User: How can a nanobody grip a patch of strands and loops where greasy side chains lie among charged and polar ones? The target is archaeal elongation factor 1-beta.

Target: MCVQSVVLRDHKGGMIMGDVAVHVRIMPESTDVDMNAVLEKVKEILGDKLKNAEIKPFVFGLKVVEAIFVVPDEEGVLDQEVEKLSKINGIQNVEVLEVSLV

Starting nanobody: QVQLQESGGGTVQPGGSLKLSCSAAPEIYSRIDMMGWFRQAPGQEREFVAGIQISSGNTYYADSVKGRFTISRDNAMNAVYLQMNSVKAEDTAVYYCAAVLYLFGRGSEGEVDYWGQGTQVTVSS

Predicted structure:
């Protein structure tokens, strides 16, 4: 898997052929939030971009959704997806835990 | 060395107010994801009271204290506070400060990394 085509493009102003894997934690407003409904919305919003998602216990009696999704390594693309996720009913915020080039 | 130090416990009348403080050692504060308070009354399990995510300032409350207690942080003092208002007899407990360190991928509720020693709050008329 040669990365020659990736090297051929300007990082700032050119087309980037690489993708990034984004690991997020989606925090509910309270322990009352139906995290199964949240997980369904995550799958709907991310569609084919979604690599993995699951409900995990978190501290303080909370449950969270952790998800890994893949988007192009391009300015604004990651932020747009995070913004969509943050609009899910019952969500307080979305935290980006890790971003990795793939 | 002491990693979390609590203060502010004592006796208060029903309907009164009390402020608890918890300071974290400087070397761990920058690594804290969540800080908060649990409490334990005699014969009861330790229960969550309030928590705050240090990076965002987002707060979480148990239903039993919502609207009466306020958690806040002071990053300059490496501390969190629990303002207890309109206290009730059922608020009588030992209050424990808790801290969860940030680790990538960590999400377990059972992973409190540091506990304080506890401070007694007694609500009596």
């Amino acid at each position: 898997m040669c990365v020659q085509s990736v090297v051929l493009r300007d990082h700032k102003g050119g087309m980037i052929m690489g993708d990034v894997a984004v690991h997020v934690r989606i925090m509910p407003e309270s322990t009352d939030v139906d995290m199964n409904a949240v997980l369904e919305k995550v799958k709907e919003i991310l569609g084919d971009k979604l690599k993995n998602a699951e409900i995990k216990p978190f501290v303080f009696g909370l449950k969270v959704v952790e998800a890994i999704f893949v988007v192009p390594d391009e300015e604004g693309v990651l932020d747009q997806e995070v913004e969509k996720l943050s609009k899910i009913n019952g969500i307080q915020n979305v935290e980006v835990l890790e971003v990795s080039l793939v | 060395q002491v990693q979390l130090q609590e203060s502010g416990g004592g006796t208060v009348q029903p309907g009164g107010s009390l402020k608890l403080s918890c300071s974290a050692a400087p070397e761990i504060y920058s690594r804290i994801d969540m800080m908060g308070w649990f409490r334990q009354a005699p014969g009861q399990e330790r229960e969550f009271v309030a928590g705050i995510q240090i990076s965002s300032g987002n707060t979480y409350y148990a239903d039993s204290v919502k609207g009466r207690f306020t958690i806040s942080r002071d990053n300059a003092m490496n501390a969190v506070y629990l303002q207890m208002n309109s206290v009730k007899a059922e608020d009588t407990a030992v209050y424990y400060c808790a801290a969860v360190l940030y680790l990538f991928g960590r999400g377990s509720e059972g992973e409190v990394d540091y506990w304080g020693q506890g401070t007694q709050v007694t609500v009596s008329s």

Reply: It has to cover the greasy groups while leaving the polar ones a partner or access to water. All structures and outcomes here are computed, with no measured affinities behind them. Numbering runs sequentially along each chain, without an antibody scheme. Swaps are always in the binder, and each design is compared with the parent, the best so far.

User: Binder Y60, in CDR2, rests against target M27, L62 and Q92. In CDR3, V100 meets target V59, G107 grazes E66, and S108 skims P57 through V59. Does Y60H/V100T/G107L/S108M disrupt association?

Reply: Yes, predicted association is disrupted, and the parent stays. No reliable pose emerges. Making two greasy contacts more polar may hurt, but four swaps share the blame.

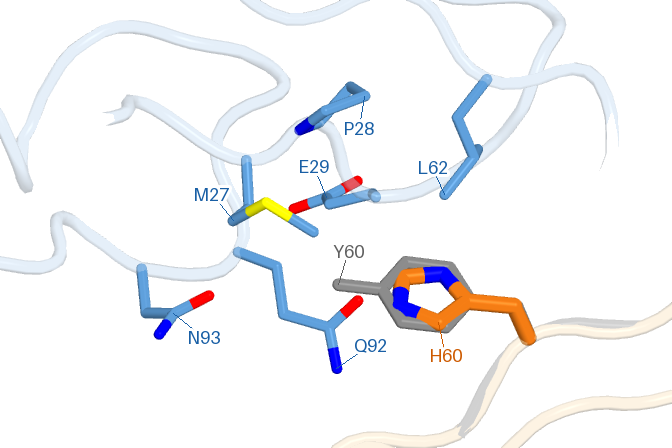
Y60H overlaid on the parent's pose near target M27, L62 and Q92, with the old side chain gray, the new orange and target residues blue. The close-ups each come from a single predicted structure, whose polar contacts are dashed; the text follows the consensus of the predictions, so the two can differ.

User: Neither S56 in CDR2 nor L103 in CDR3 holds a lasting contact. Does S56A/L103V make it bind better?

Reply: Yes, predicted binding goes up, making this the parent. A56 brushes target N93, while V103 has no firm partner. Binder Y60 trades target Q92 for a hydrogen bond to P28's backbone, and binder F104 and S108 settle against target E98 and E66, respectively. The benefit may be indirect.

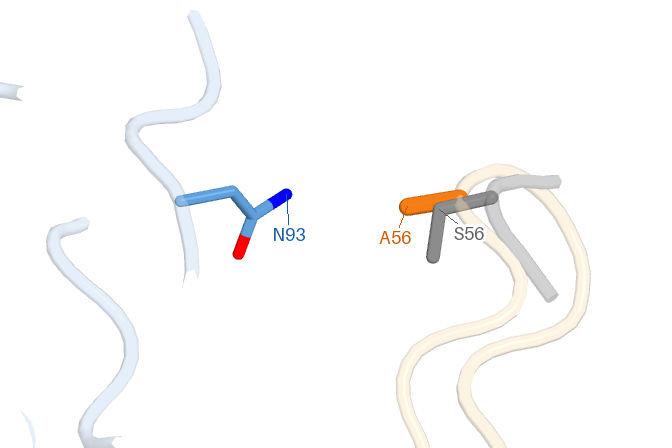
S56A beside target N93.

User: D33 in CDR1 forms a salt bridge with target R25, near E95. Binder N58 contacts target Q92 and N93, Y60 spans M27 through E29 and L62, and Y102 meets L97. True or false: D33N/N58D/Y60P/Y102N weakens binding.

Reply: True, it is predicted to be weaker, so it is dropped. The pose shifts, the salt bridge and L97 contact vanish, and binder P60 retains only target L62. Binder D58 still bonds to target N93 but sits near the like-charged E95. Lost coverage and repulsion could both contribute.

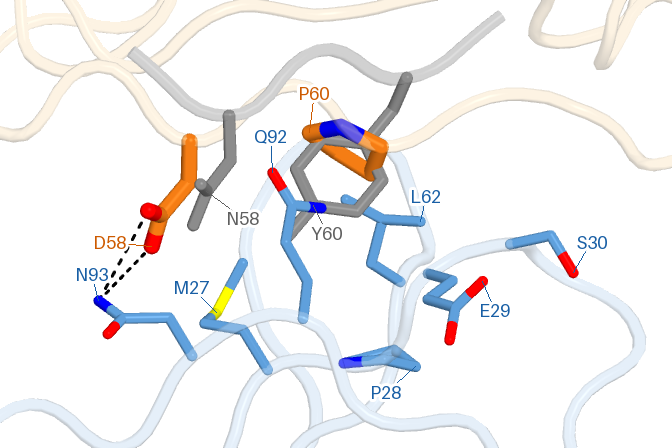
Y60P/N58D near target M27, L62, Q92 and N93.

User: In CDR3, Y102 lies against target L97, F104 meets E98, and G110 grazes V59. Would I regret ordering Y102N/F104N/G110N?

Reply: No, predicted binding improves greatly, and this becomes the parent. N102 lets go, N104 hydrogen-bonds to target R25, and N110 skims P57 through V59. The pose shifts: binder F48 reaches target T31, binder T59's backbone bonds to Q92, and binder D33 loses both its salt bridge and its awkward proximity to E95. The new seating may matter more than any one asparagine.

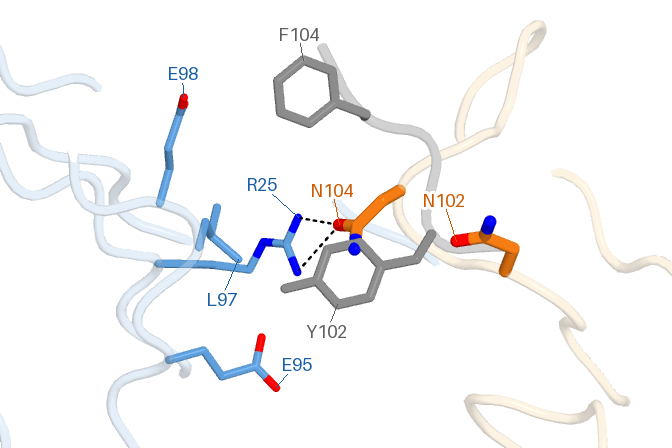
Y102N/F104N near target R25, E95, L97 and E98.

User: Binder M35 brushes target F60, N58 meets Q92 and N93, and N104 bonds to R25. Binder Y60 now covers target M27, L62 and Q92 and bonds to N93. Does M35A/N58S/Y60L/N104L disrupt association?

Reply: Yes, severely, in the prediction, so the parent stands. There is no trustworthy pose. Neither leucine can make the side-chain hydrogen bond it replaces, which may be part of the cost.

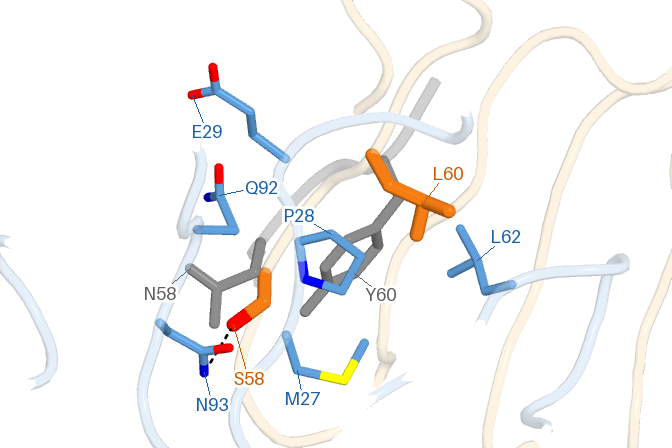
Y60L/N58S near target M27, L62, Q92 and N93.

User: Binder Q53 hydrogen-bonds to target E95, R106 grazes V59, and I28 and S55 have no stable partners. Does I28L/Q53S/S55G/R106E improve binding?

Reply: Yes, modelled binding rises, and all four carry forward. None of the new residues keeps a contact, though binder E109 gains one with target F58. The E95 bond appears dispensable, but the contacts don't clearly explain the gain.

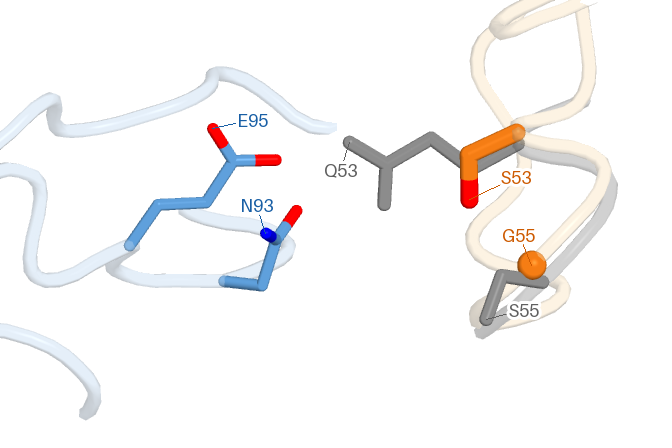
Q53S/S55G near target N93 and E95.

User: Binder Y60 keeps those contacts, V100 sits against target V59 and F60, and E109 against P57 and F58. True or false: Y60I/V100L/E109R weakens binding.

Reply: True, it is predicted to be far weaker and is discarded. No convincing pose forms. Removing a ring, enlarging a close-fitting side chain and reversing a charge could each spoil the fit.

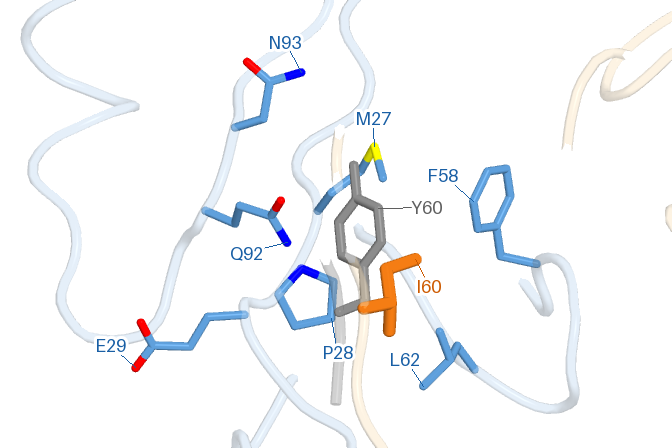
Y60I near target M27, L62, Q92 and N93.

User: G51 in CDR2 lightly touches target F60, and binder Y60 still bonds to N93. Would I regret G51F/Y60F?

Reply: Probably; predicted binding gets much worse, and the parent stays. No dependable pose is found. Y60F removes only a hydroxyl, whereas G51F adds a whole ring beside target F60, so this pair cannot establish the hydroxyl's worth.

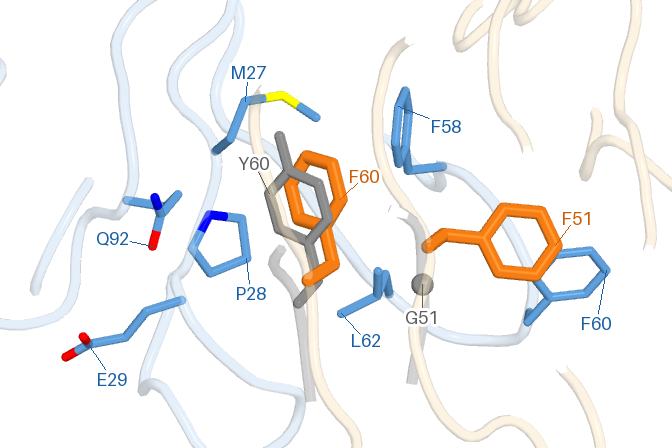
Y60F/G51F near target M27, F60, L62 and Q92.

User: Binder A98 brushes target F60, N104 bonds to R25, and E109 lies along P57 and F58. Does A98S/N104Q/E109Y disrupt association?

Reply: Yes, computed association suffers badly, so nothing is kept. S98 still brushes target F60, but Q104 only grazes R25, Y109 retains just P57, and binder K66 leaves target S30. Glutamine offers the same amide as asparagine, so reach may matter at 104.

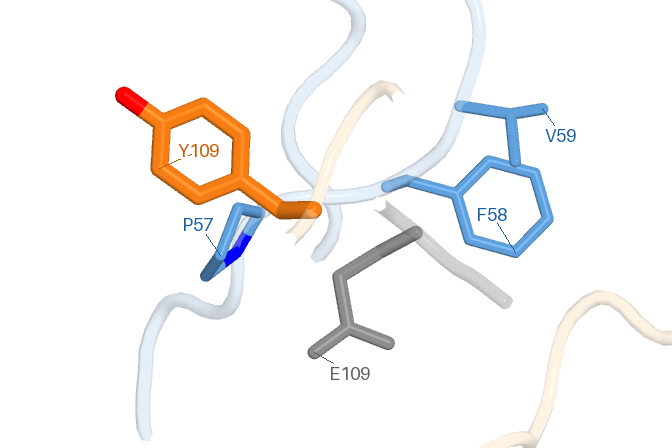
E109Y beside target P57, F58 and V59.

User: G36 in CDR1 just reaches target F60, with binder N104 and E109 as before. Does G36P/N104M/E109L bind better?

Reply: No, it is predicted to bind far worse and is set aside. Its placement is unresolved. Proline may distort the backbone near target F60, and methionine is a poor hydrogen-bond partner for R25.

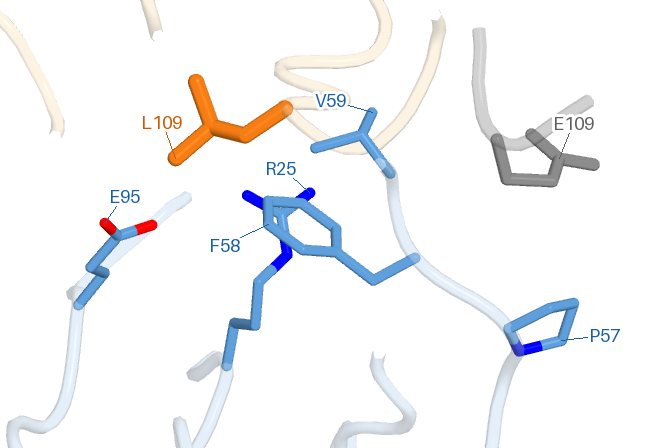
E109L overlaid on the parent's pose near target P57, F58 and V59.

User: Binder G51 has only that faint contact with target F60. True or false: G51T alone weakens binding.

Reply: True, predicted binding falls sharply, so glycine stays. No credible pose remains. Together with the G51F design, this suggests there is little room for a side chain here, perhaps because target F60 needs the space or the binder's backbone needs glycine.

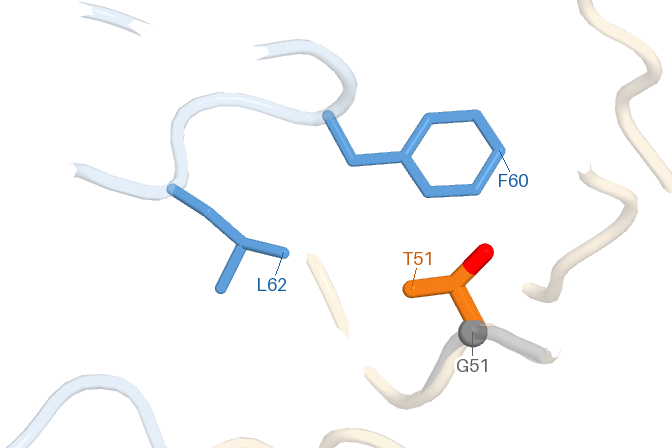
G51T overlaid on the parent's pose near target F60 and L62.

User: Binder G36 skims target F60, and S108 skims V59. Would I regret G36H/S108Y?

Reply: Probably; modelled binding is much worse, and the parent holds. The complex has no reliable arrangement. Both replacements tried at 36 could crowd target F60, though neither is tested alone.

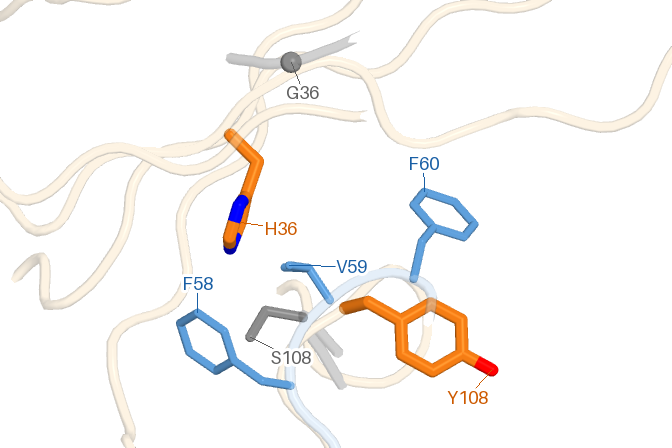
S108Y/G36H near target F58, V59 and F60.

User: Binder G55 has no partner, V103 now nestles against target F58 and V59, N104 bonds to R25, and E109 meets P57 and F58. Does G55S/V103L/N104F/E109D disrupt association?

Reply: Yes, predicted association drops steeply, and the design is dropped. S55 stays free and L103 keeps both neighbours, but F104 merely grazes R25 and D109 loses contact. Binder N110 gains target F58, apparently too little to offset the lost bond and aspartate's shorter reach.

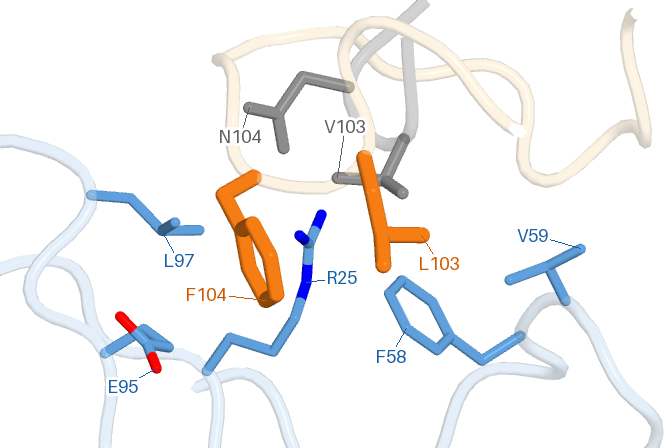
V103L/N104F near target R25, F58 and V59.

User: Binder Y60 covers target M27, L62 and Q92 and bonds to N93, while N104 holds R25. Does Y60A/N104Y bind better?

Reply: No, computed binding is far worse, so neither stays. A60 retains only target L62, and binder T59 loses its bond to Q92. Y104 lies against target R25 and L97 and bonds to E95, but these contacts seemingly cannot replace what is lost.

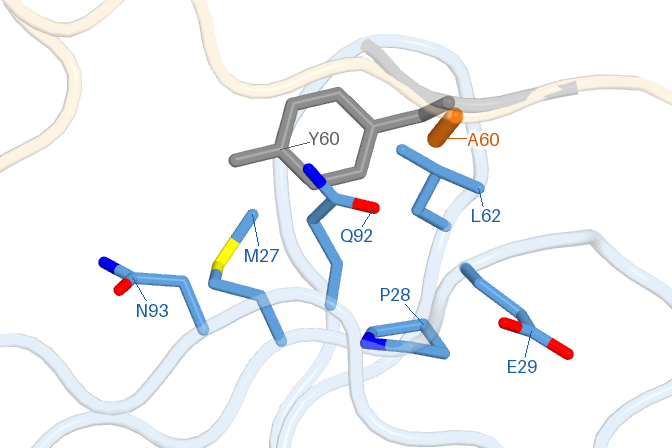
Y60A near target M27, L62, Q92 and N93.

User: Binder M35 grazes target F60, S108 grazes V59, and E109 rests on P57 and F58. True or false: M35W/S108L/E109V weakens binding.

Reply: True, it is expected to be much weaker, leaving the parent in place. W35 still only grazes target F60, while L108 and V109 disengage. Binder Y60 loses its bond to target N93, and framework Y61 and D63 lose theirs to T31. The added greasy groups seem to unsettle the pose without finding partners.

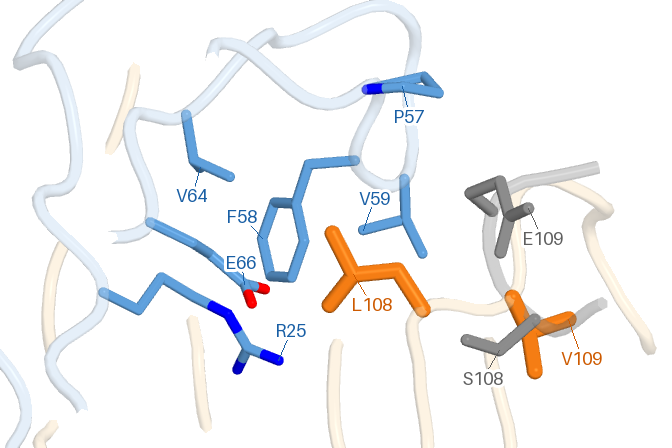
E109V/S108L near target P57, F58, V59 and E66.

User: G105 in CDR3 has no persistent target contact. Would I regret G105R?

Reply: No, it improves predicted binding and becomes the parent. R105 has no persistent contact either, so the contacts don't explain the gain.

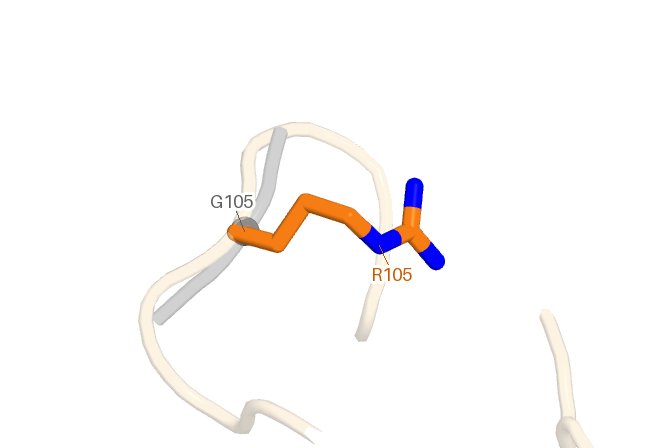
G105R, with no target residue close enough to draw.

User: Binder V103 sits against target F58 and V59. Does V103L alone disrupt association?

Reply: Yes, predicted association is strongly disrupted, so valine stays. Leucine keeps both neighbours, yet binder F48 loses target L62, K66 loses S30, and E109 loses F58. The longer side chain may nudge the binder out of position, consistent with both earlier comparisons involving 103.

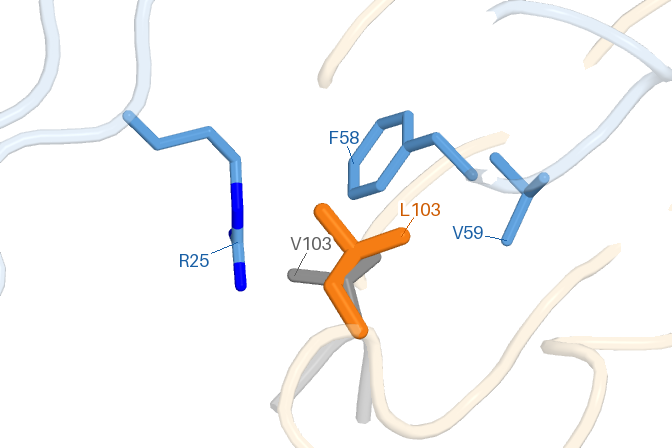
V103L near target R25, F58 and V59.

User: Binder T59 hydrogen-bonds to target Q92 through its backbone. Does T59S bind better?

Reply: No, predicted binding stays about the same, and the parent is retained. S59 makes the same bond, which presumably has no need of threonine's methyl group.

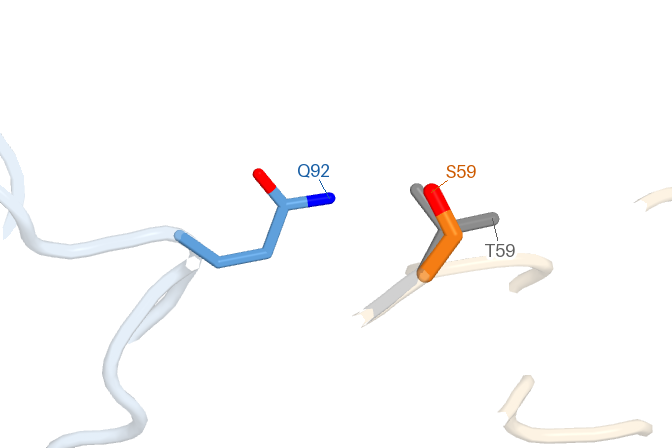
T59S beside target Q92.

User: Which design comes out best, and what does this target want?

Reply: The best combines S56A/L103V, Y102N/F104N/G110N, I28L/Q53S/S55G/R106E and G105R. Its predicted binding is far better than the start's, with a confidently modelled interface.

Final nanobody: QVQLQESGGGTVQPGGSLKLSCSAAPELYSRIDMMGWFRQAPGQEREFVAGISIGAGNTYYADSVKGRFTISRDNAMNAVYLQMNSVKAEDTAVYYCAAVLNVNREGSENEVDYWGQGTQVTVSS

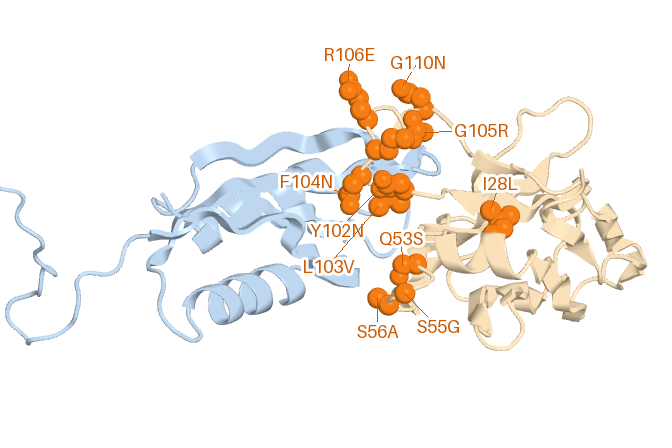
The final complex, with the target pale blue, the binder pale orange and side chains that differ from the start as orange spheres.

The predictions favor a snug, greasy enclosure for target F58, V59 and F60. Binder M34, F38, F48, A98, V100, V103 and V112 supply it, with E109 alongside target P57 and F58. Keep valine at 103 and glycine at 51, the two choices here supported by single swaps, and probably glycine at 36.

They also favor binder Y60, whose ring covers target M27, L62 and Q92 and which hydrogen-bonds to N93, and a short amide at 104 for target R25. Every design replacing Y60, N104 or E109 fares worse, though always with other swaps present. Binder N58 adds contact with target Q92 and N93, while 59 works through its backbone and accepts threonine or serine. Framework Y61, D63 and K66 secure the target's E29 to D32 loop through hydrogen bonds and a salt bridge from K66 to D32.

The predictions argue against adding bulk around target F58 through F60, and against trading well-placed polar groups for greasy ones.